Minibinder design against a Phaeobacter plasmid stabilization system protein

The target was a plasmid stabilization system protein from Phaeobacter.

Target sequence: MAYIRKETQKCLRVDYRITPVAVEDAIHAYLDEDELARLIATLVRDPTVGRKTDEDYHHVAGDLTLRYRIHQASPDLMMVYVLRIHRRQPAPRFGGRMAQGARVVRDLALDVVKSRIAALLKEGN

Starting binder: MSREDRDDLALQQYLIFLRVVREYGEIAETSGEDPLDVGRRAAARAERLLAENERETRRRVAARQ

Predicted structure:
């Protein structure tokens, strides 16, 4: 077996943060709770799973791409910062009346959360 | 409020949104009600929960000082 990811094996713990910009990205990508949980679990298990370009990593999972950065915060803690989330074709994939109902609910609730996230981003400037 | 506090709040807001959408989306798909009526209730619910979450978070952050 060739070399395995030695850097991740030195950490006792990996934790994560998702920036408000990445949360906005997730909203626009129609990312659901299960997809988010799986993406985070992948990064926590192996923060170096992505390809490194400059200071950032890029992890591709199906039609999603995550841009993230890692930081050794202490000898026993590595932090993963999710910076951007991109889905190649971000749209609800519902076609029938039943699916349309759930889409209507999401679209109406989406305006509320987008407004609040935008306010948090503005406050941070 | 620190940058880290804002990041945490944004994530909590998003998780609350996802739960509201799942709950009311199921109602819209199964109840026979007009989806616009269900969606308006979902939006009102989200507005209340997100506002409460932010108020509580800011109260906790302020109390740390």
């Amino acid at each position: 077996m060739a070399y395995i990811r030695k850097e991740t094996q030195k950490c006792l713990r990996v934790d994560y943060r998702i920036t408000p910009v990445a949360v906005e990205d997730a909203i626009h990508a129609y990312l659901d709770e299960d997809e988010l949980a799986r993406l985070i679990a992948t990064l926590v298990r192996d923060p170096t799973v992505g390809r490194k370009t400059d200071e950032d990593y890029h992890h591709v999972a199906g039609d999603l791409t995550l841009r993230y950065r890692i930081h050794q915060a202490s000898p026993d803690l590595m932090m993963v910062y999710v910076l951007r989330i991109h889905r190649r074709q971000p749209a609800p994939r519902f076609g029938g009346r039943m699916a349309q109902g759930a889409r209507v609910v999401r679209d109406l609730a989406l305006d509320v959360v987008k407004s609040r996230i935008a306010a948090l981003l503005k406050e941070g400037n | 409020m620190s940058r880290e506090d804002r990041d945490d709040l944004a994530l909590q807001q998003y998780l609350i949104f996802l739960r509201v959408v799942r709950e009311y989306g199921e109602i819209a798909e199964t109840s026979g009600e007009d989806p616009l009526d269900v969606g308006r209730r979902a939006a009102a619910r989200a507005e209340r929960l997100l506002a409460e979450n932010e108020r509580e978070t800011r109260r906790r952050v302020a109390a740390r000082q």

All structures and changes in binding described here were predicted by computer, not measured.

1. T30->Y + A43->Y changed both binder helices. T30, on helix 1, had no stable contact with the target, while A43, on helix 2, grazed target L108, A109 and V112. The variant was expected to bind about as well as the starting design, which remained the incumbent. Y43 rested on target V112, Y30 found no partner, and binder R22 lost its salt bridge to target E33. The added bulk apparently brought no net benefit.

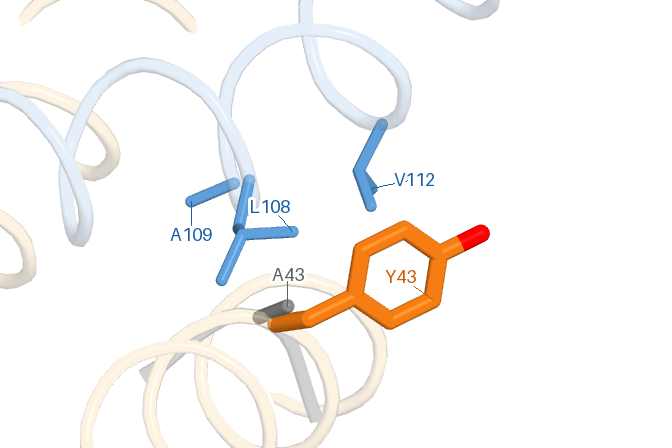
A43->Y is shown with the old side chain in gray, the new one in orange, and target L108, A109 and V112 in blue. Throughout, dashed lines are the polar contacts of just the one model drawn; a bond that most other predictions lack is treated as absent in the text.

2. G39->L added a side chain where helix 2 lightly touched target V105 and L108. A far weaker binder was expected, and the replacement was dropped. The variant could not be placed on the target with confidence. Glycine probably let the helix approach more closely than a side chain would allow.

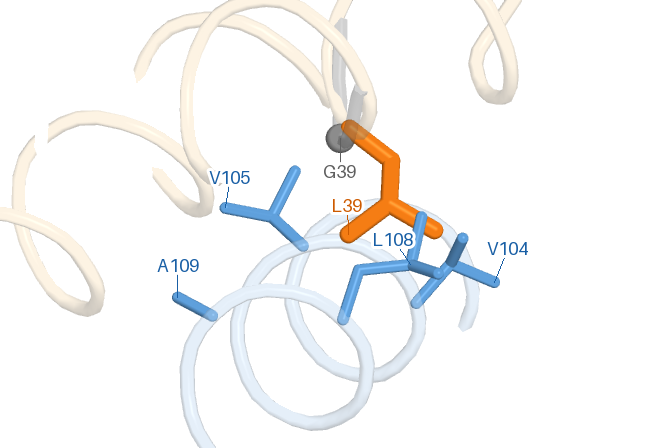
G39->L is overlaid on the earlier design's pose, beside target V104, V105, L108 and A109.

3. Y14->F removed the hydroxyl from a helix 1 tyrosine that lay against target V23, A26, I27 and L36 and hydrogen-bonded to the backbone of L31. This variant was expected to be a stronger binder and became the incumbent. F14 gave up the hydrogen bond but kept the same nonpolar neighbors. Burying a hydroxyl means stripping away its water, and in this greasy patch the bond may not have repaid that cost.

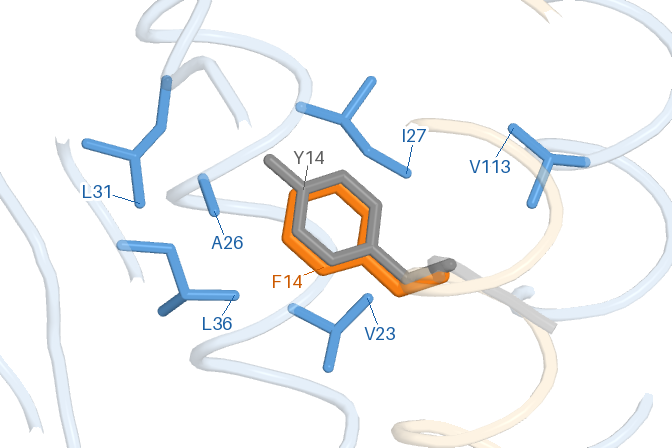
Y14->F is shown among target V23, A26, I27, L31, L36 and V113.

4. R6->I + F17->Y altered helix 1, where R6 had contacted target E123 and G124, and F17 had lain against target R106, A109, L110 and V113. The pair was expected to make a stronger binder, and both replacements were carried forward. I6 met target L120 and E123, while Y17 kept A109, L110 and V113. Isoleucine plausibly suited the nonpolar L120, although neither replacement was tested alone.

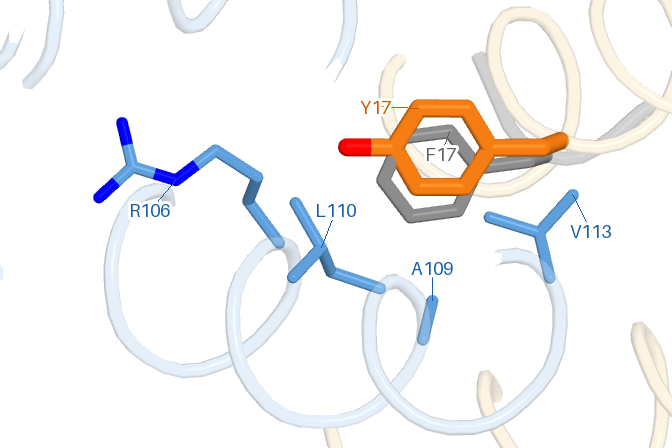
F17->Y is shown with target R106, A109, L110 and V113.

5. Q13->Y replaced a helix 1 glutamine that brushed target V113, R116, I117 and L120. Predicted binding fell far below the incumbent's, so the glutamine stayed. Y13 pressed against target R116, I117 and L120, and contacts appeared elsewhere, including a salt bridge from binder E47 to target R116. These gains did not explain the decline.

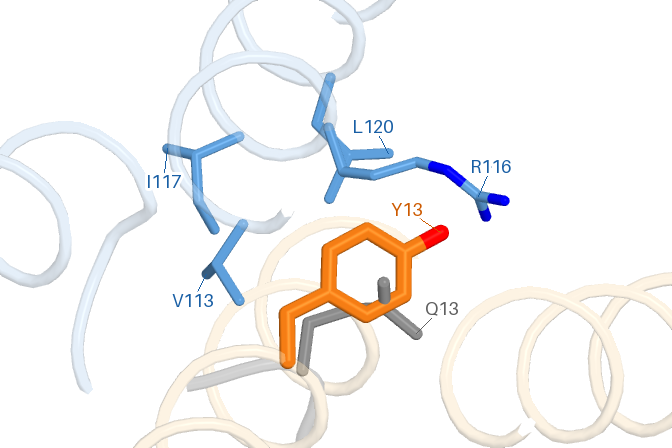
Q13->Y is shown beside target V113, R116, I117 and L120.

6. Q13->M + R22->K changed the same lightly engaged glutamine, along with the helix 1 arginine that formed a salt bridge to target E33. The result was expected to be a much weaker binder and was set aside. M13 lay against target R116 and L120, K22 had no lasting contact, and binder I6 and L11 lost target E123 and I18, respectively. Position 13 may prefer a polar side chain, but the two effects could not be separated.

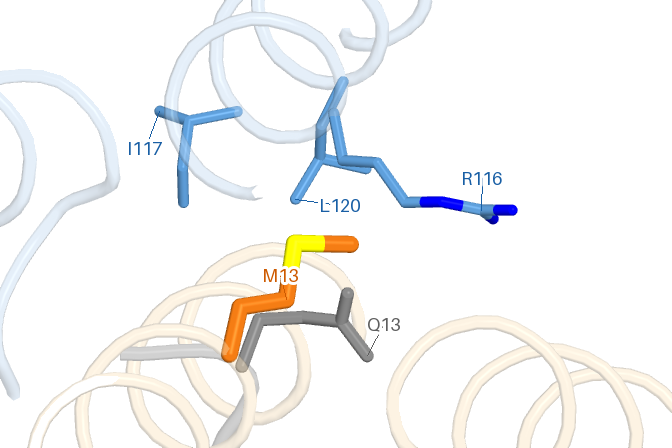
Q13->M appears with target R116, I117 and L120.

7. A46->L enlarged a helix 2 residue that just reached target V112. Expected binding was essentially unchanged, and the incumbent stood. L46 settled against target A109 and V112, suggesting that there was room for a larger nonpolar group but little reward for filling it.

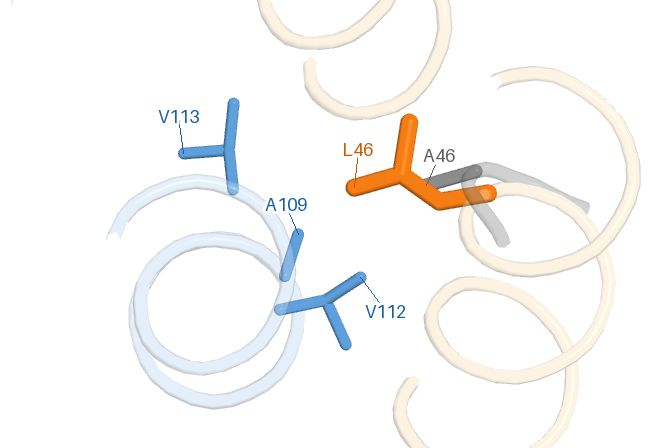
A46->L is shown next to target A109, V112 and V113.

8. D7->K + G39->S reversed a helix 1 charge that lay against target P20 and replaced the helix 2 glycine near target V105 and L108. This step was expected to give a far weaker binder and was not kept. K7 only skimmed target R17. S39 contacted target V104, V105 and L108, but binder P35 lost target V104, and binder E29 lost its hydrogen bond to the backbone of target G101. Even serine may have crowded this close approach, though a lysine near the positive R17 could also have hurt.

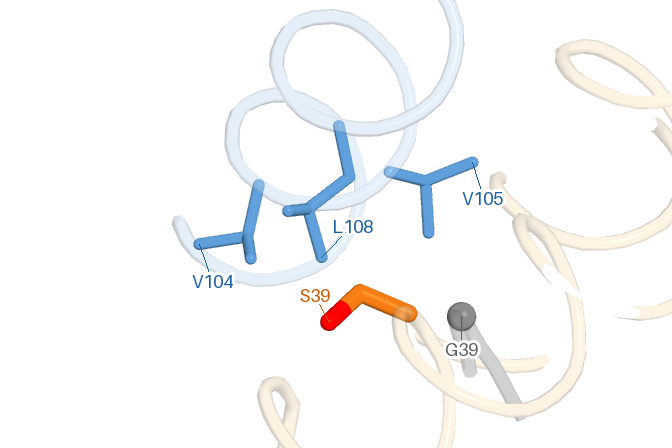
G39->S is shown against target V104, V105 and L108.

9. Y17->M + E54->Y replaced the helix 1 ring lying on target A109, L110 and V113 and the helix 2 glutamate paired with target R116. The expectation was a much weaker binder, so neither replacement was retained. M17 kept the ring's partners, while Y54 hydrogen-bonded to target E123 instead of pairing with R116. Loss of the salt bridge was a likely cause, as was exchanging a rigid ring for a flexible chain.

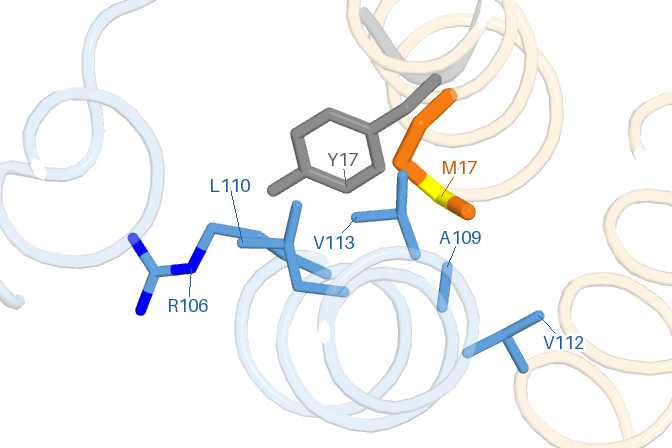
Y17->M appears among target R106, A109, L110, V112 and V113.

10. R22->L + E54->I put nonpolar residues in place of two that formed salt bridges, to target E33 and R116 respectively. Binding was expected to weaken sharply, and the incumbent was kept. L22 had no stable partner, and I54 leaned on target R116, which now paired with binder E47. That substitute bridge apparently did not compensate, suggesting that charge pairing mattered at one or both original sites.

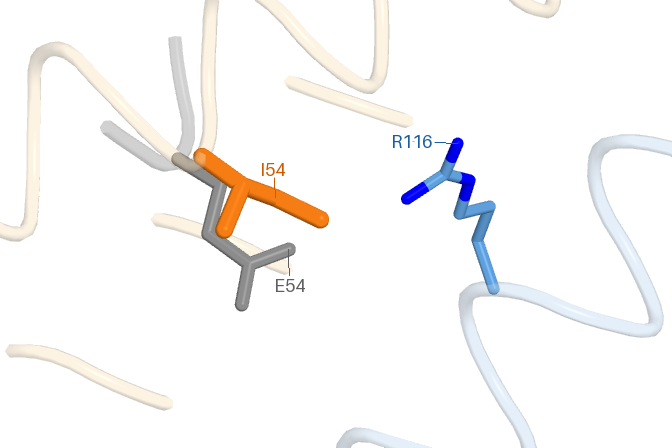
E54->I is shown with target R116.

11. D8->E + F14->V lengthened the helix 1 acid paired with target R17 and shrank the residue seated among target V23, A26, I27 and L36. The variant was expected to be a far weaker binder and was discarded. E8 made no steady contact, V14 reached only target V23 and I117, and the bridge from binder R22 to target E33 disappeared. Valine probably underfilled the patch, although the lost charge pairs may have contributed.

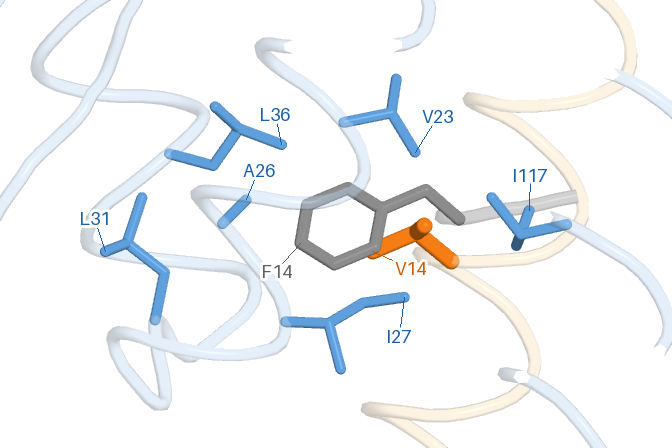
F14->V is shown among target V23, A26, I27, L31, L36 and I117.

12. D8->L + Y17->L placed leucines at two helix 1 sites, one bridged to target R17 and the other resting on target A109, L110 and V113. A large loss of affinity was predicted, leaving the incumbent in place. L8 scarcely reached target R17, while L17 contacted target I27, A109 and V113, and binder F14 lost I27. The missing charge, the missing ring or both could have been responsible.

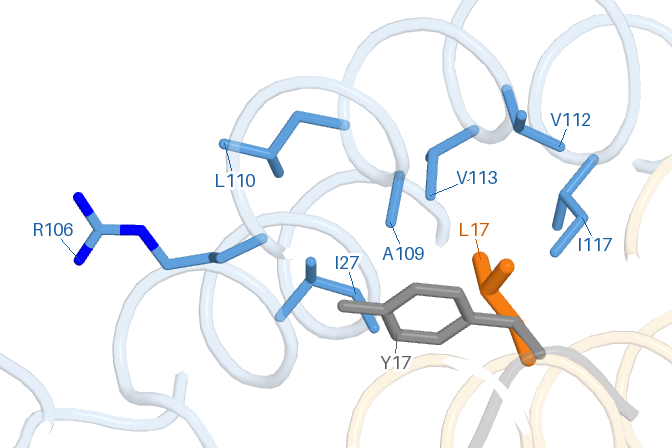
Y17->L appears with target I27, R106, A109, L110, V112, V113 and I117.

13. G39->L + A51->E changed two small helix 2 residues, the first grazing target V105 and L108 and the second target R116. The pair was expected to bind far more weakly and was dropped. No reliable bound arrangement emerged. G39->L alone had done the same in step 2, so crowding by leucine seemed a sufficient explanation, and the added acid offered no rescue.

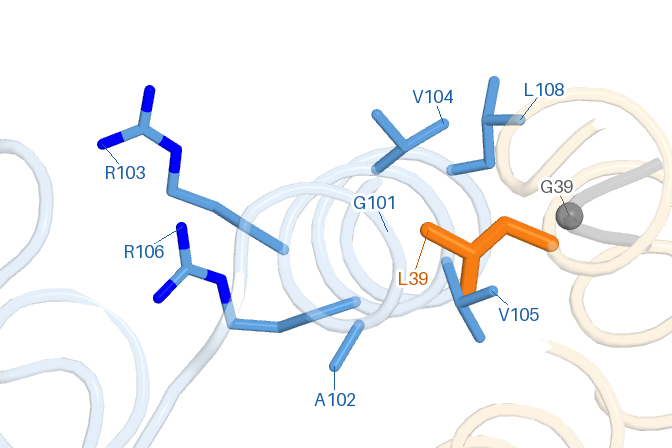
G39->L is overlaid on the earlier design's pose, with target G101 through R106 and L108.

14. F14->W + L50->F enlarged the helix 1 ring among target V23, A26, I27 and L36 and the helix 2 leucine against target V113 and R116. This variant was expected to be a much weaker binder and was not adopted. Both positions kept their partners, with W14 adding target L31 and F50 adding target V112. The contacts alone did not account for the result, though one or both rings may have been too bulky.

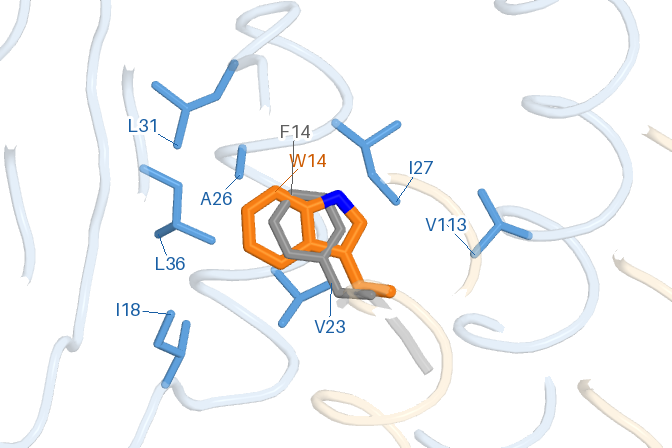
F14->W is shown among target I18, V23, A26, I27, L31, L36 and V113.

15. A10->S added a hydroxyl to a helix 1 alanine that sat against target P20. Expected binding dropped steeply, and alanine was retained. S10 only brushed target Y16, R17 and I18. Binder L9 gained new contacts, but binder I6 lost target L120 and E123, and binder D8 lost its bridge to target R17. A polar group in a snug nonpolar spot probably unsettled this end of the helix.

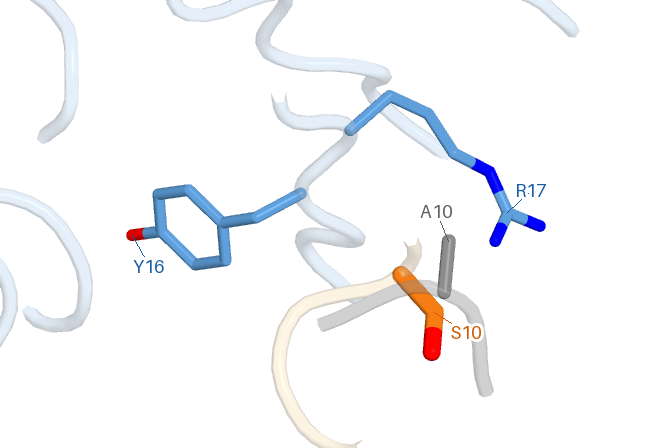
A10->S is shown near target Y16 and R17, with the old binder overlaid on the new pose.

16. L11->V shortened a helix 1 side chain that touched target Y16 and I18. The variant was expected to be a comparable binder and did not displace the incumbent. V11 kept only I18, while binder A10 and F14 lost target P20 and L36, respectively. Leucine's longer reach along the target strand therefore seemed dispensable.

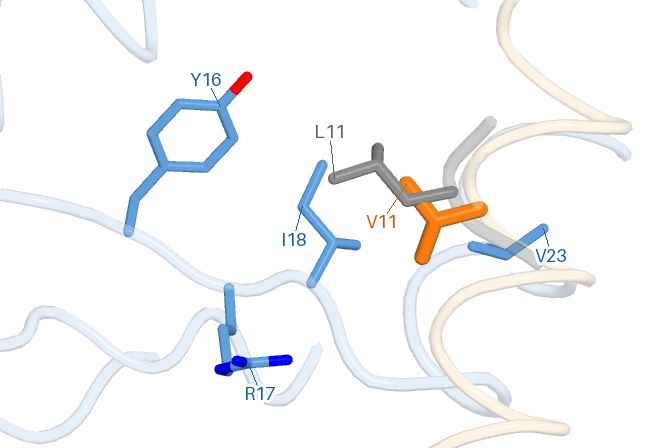
L11->V appears beside target Y16, R17, I18 and V23.

17. L18->R + R22->K changed neighboring turns of helix 1, where L18 had lain against target D32, E33 and L36, and R22 had paired with E33. A stronger binder was expected, and this variant became the incumbent. R18 stayed against target D32 and E33, and both R18 and K22 formed salt bridges to E33. A second positive charge plausibly suited this acidic patch better than leucine did, though the gain could be assigned only to the pair.

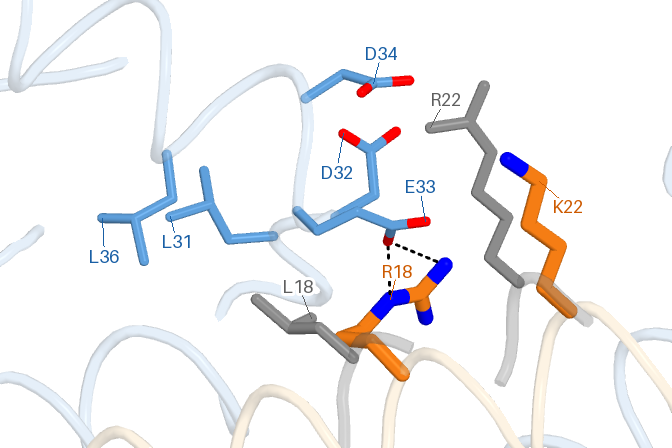
L18->R + R22->K is shown with target L31, D32, E33, D34 and L36.

18. L9->A + L50->F trimmed the helix 1 leucine on target L120 and enlarged the helix 2 leucine on target V113 and R116. The result was expected to be a weaker binder and was not kept. The binder shifted on the target, leaving A9 without a steady partner and F50 against target L108, A109 and V112, while binder F14 lost target V23 and I27. Less packing at position 9 or more bulk at position 50 may have driven the shift.

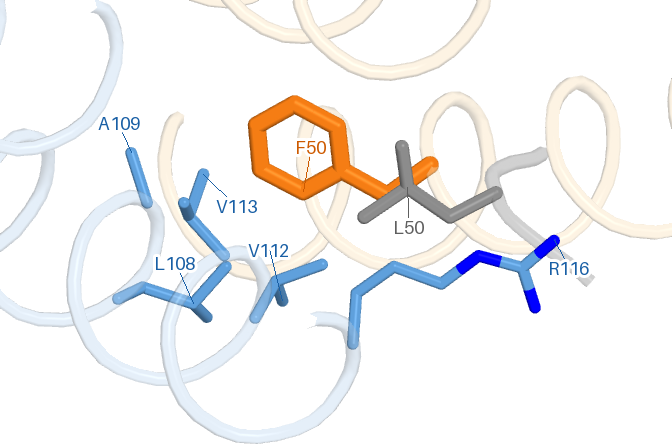
L50->F is shown with target L108, A109, V112, V113 and R116.

The best design came from step 17 and carried R6->I + Y14->F + F17->Y + L18->R + R22->K. It was expected to be a far stronger binder than the starting design, and its interface was predicted with confidence.

Final binder: MSREDIDDLALQQFLIYRRVVKEYGEIAETSGEDPLDVGRRAAARAERLLAENERETRRRVAARQ

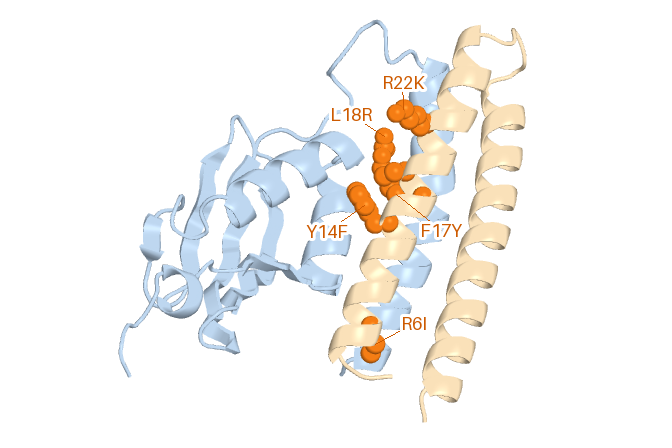
The final complex is shown with the target in pale blue, the binder in pale orange, and side chains that differ from the start as orange spheres.

The predictions favored a largely nonpolar center on binder helix 1: phenylalanine at 14 against target V23, A26, I27 and L36, an aromatic ring at 17 against target A109, L110 and V113, and aliphatic residues at 6 and 9 on target L120. Around this center they favored complementary charges, with binder R18 and K22 at target E33, binder D8 at target R17, and binder E54 at target R116. Close approaches were best served by alanine at 10 and glycine at 39, while position 13 suited glutamine, which hydrogen-bonded to target R116 in the final design.

The clearest things to avoid, each tested alone, were leucine at 39, serine at 10 and tyrosine at 13 or 14. Paired replacements argued less directly against resizing F14, enlarging L50, removing the ring at 17 or giving up salt bridges. Extra bulk at 43 or 46 added contact without improving predicted binding.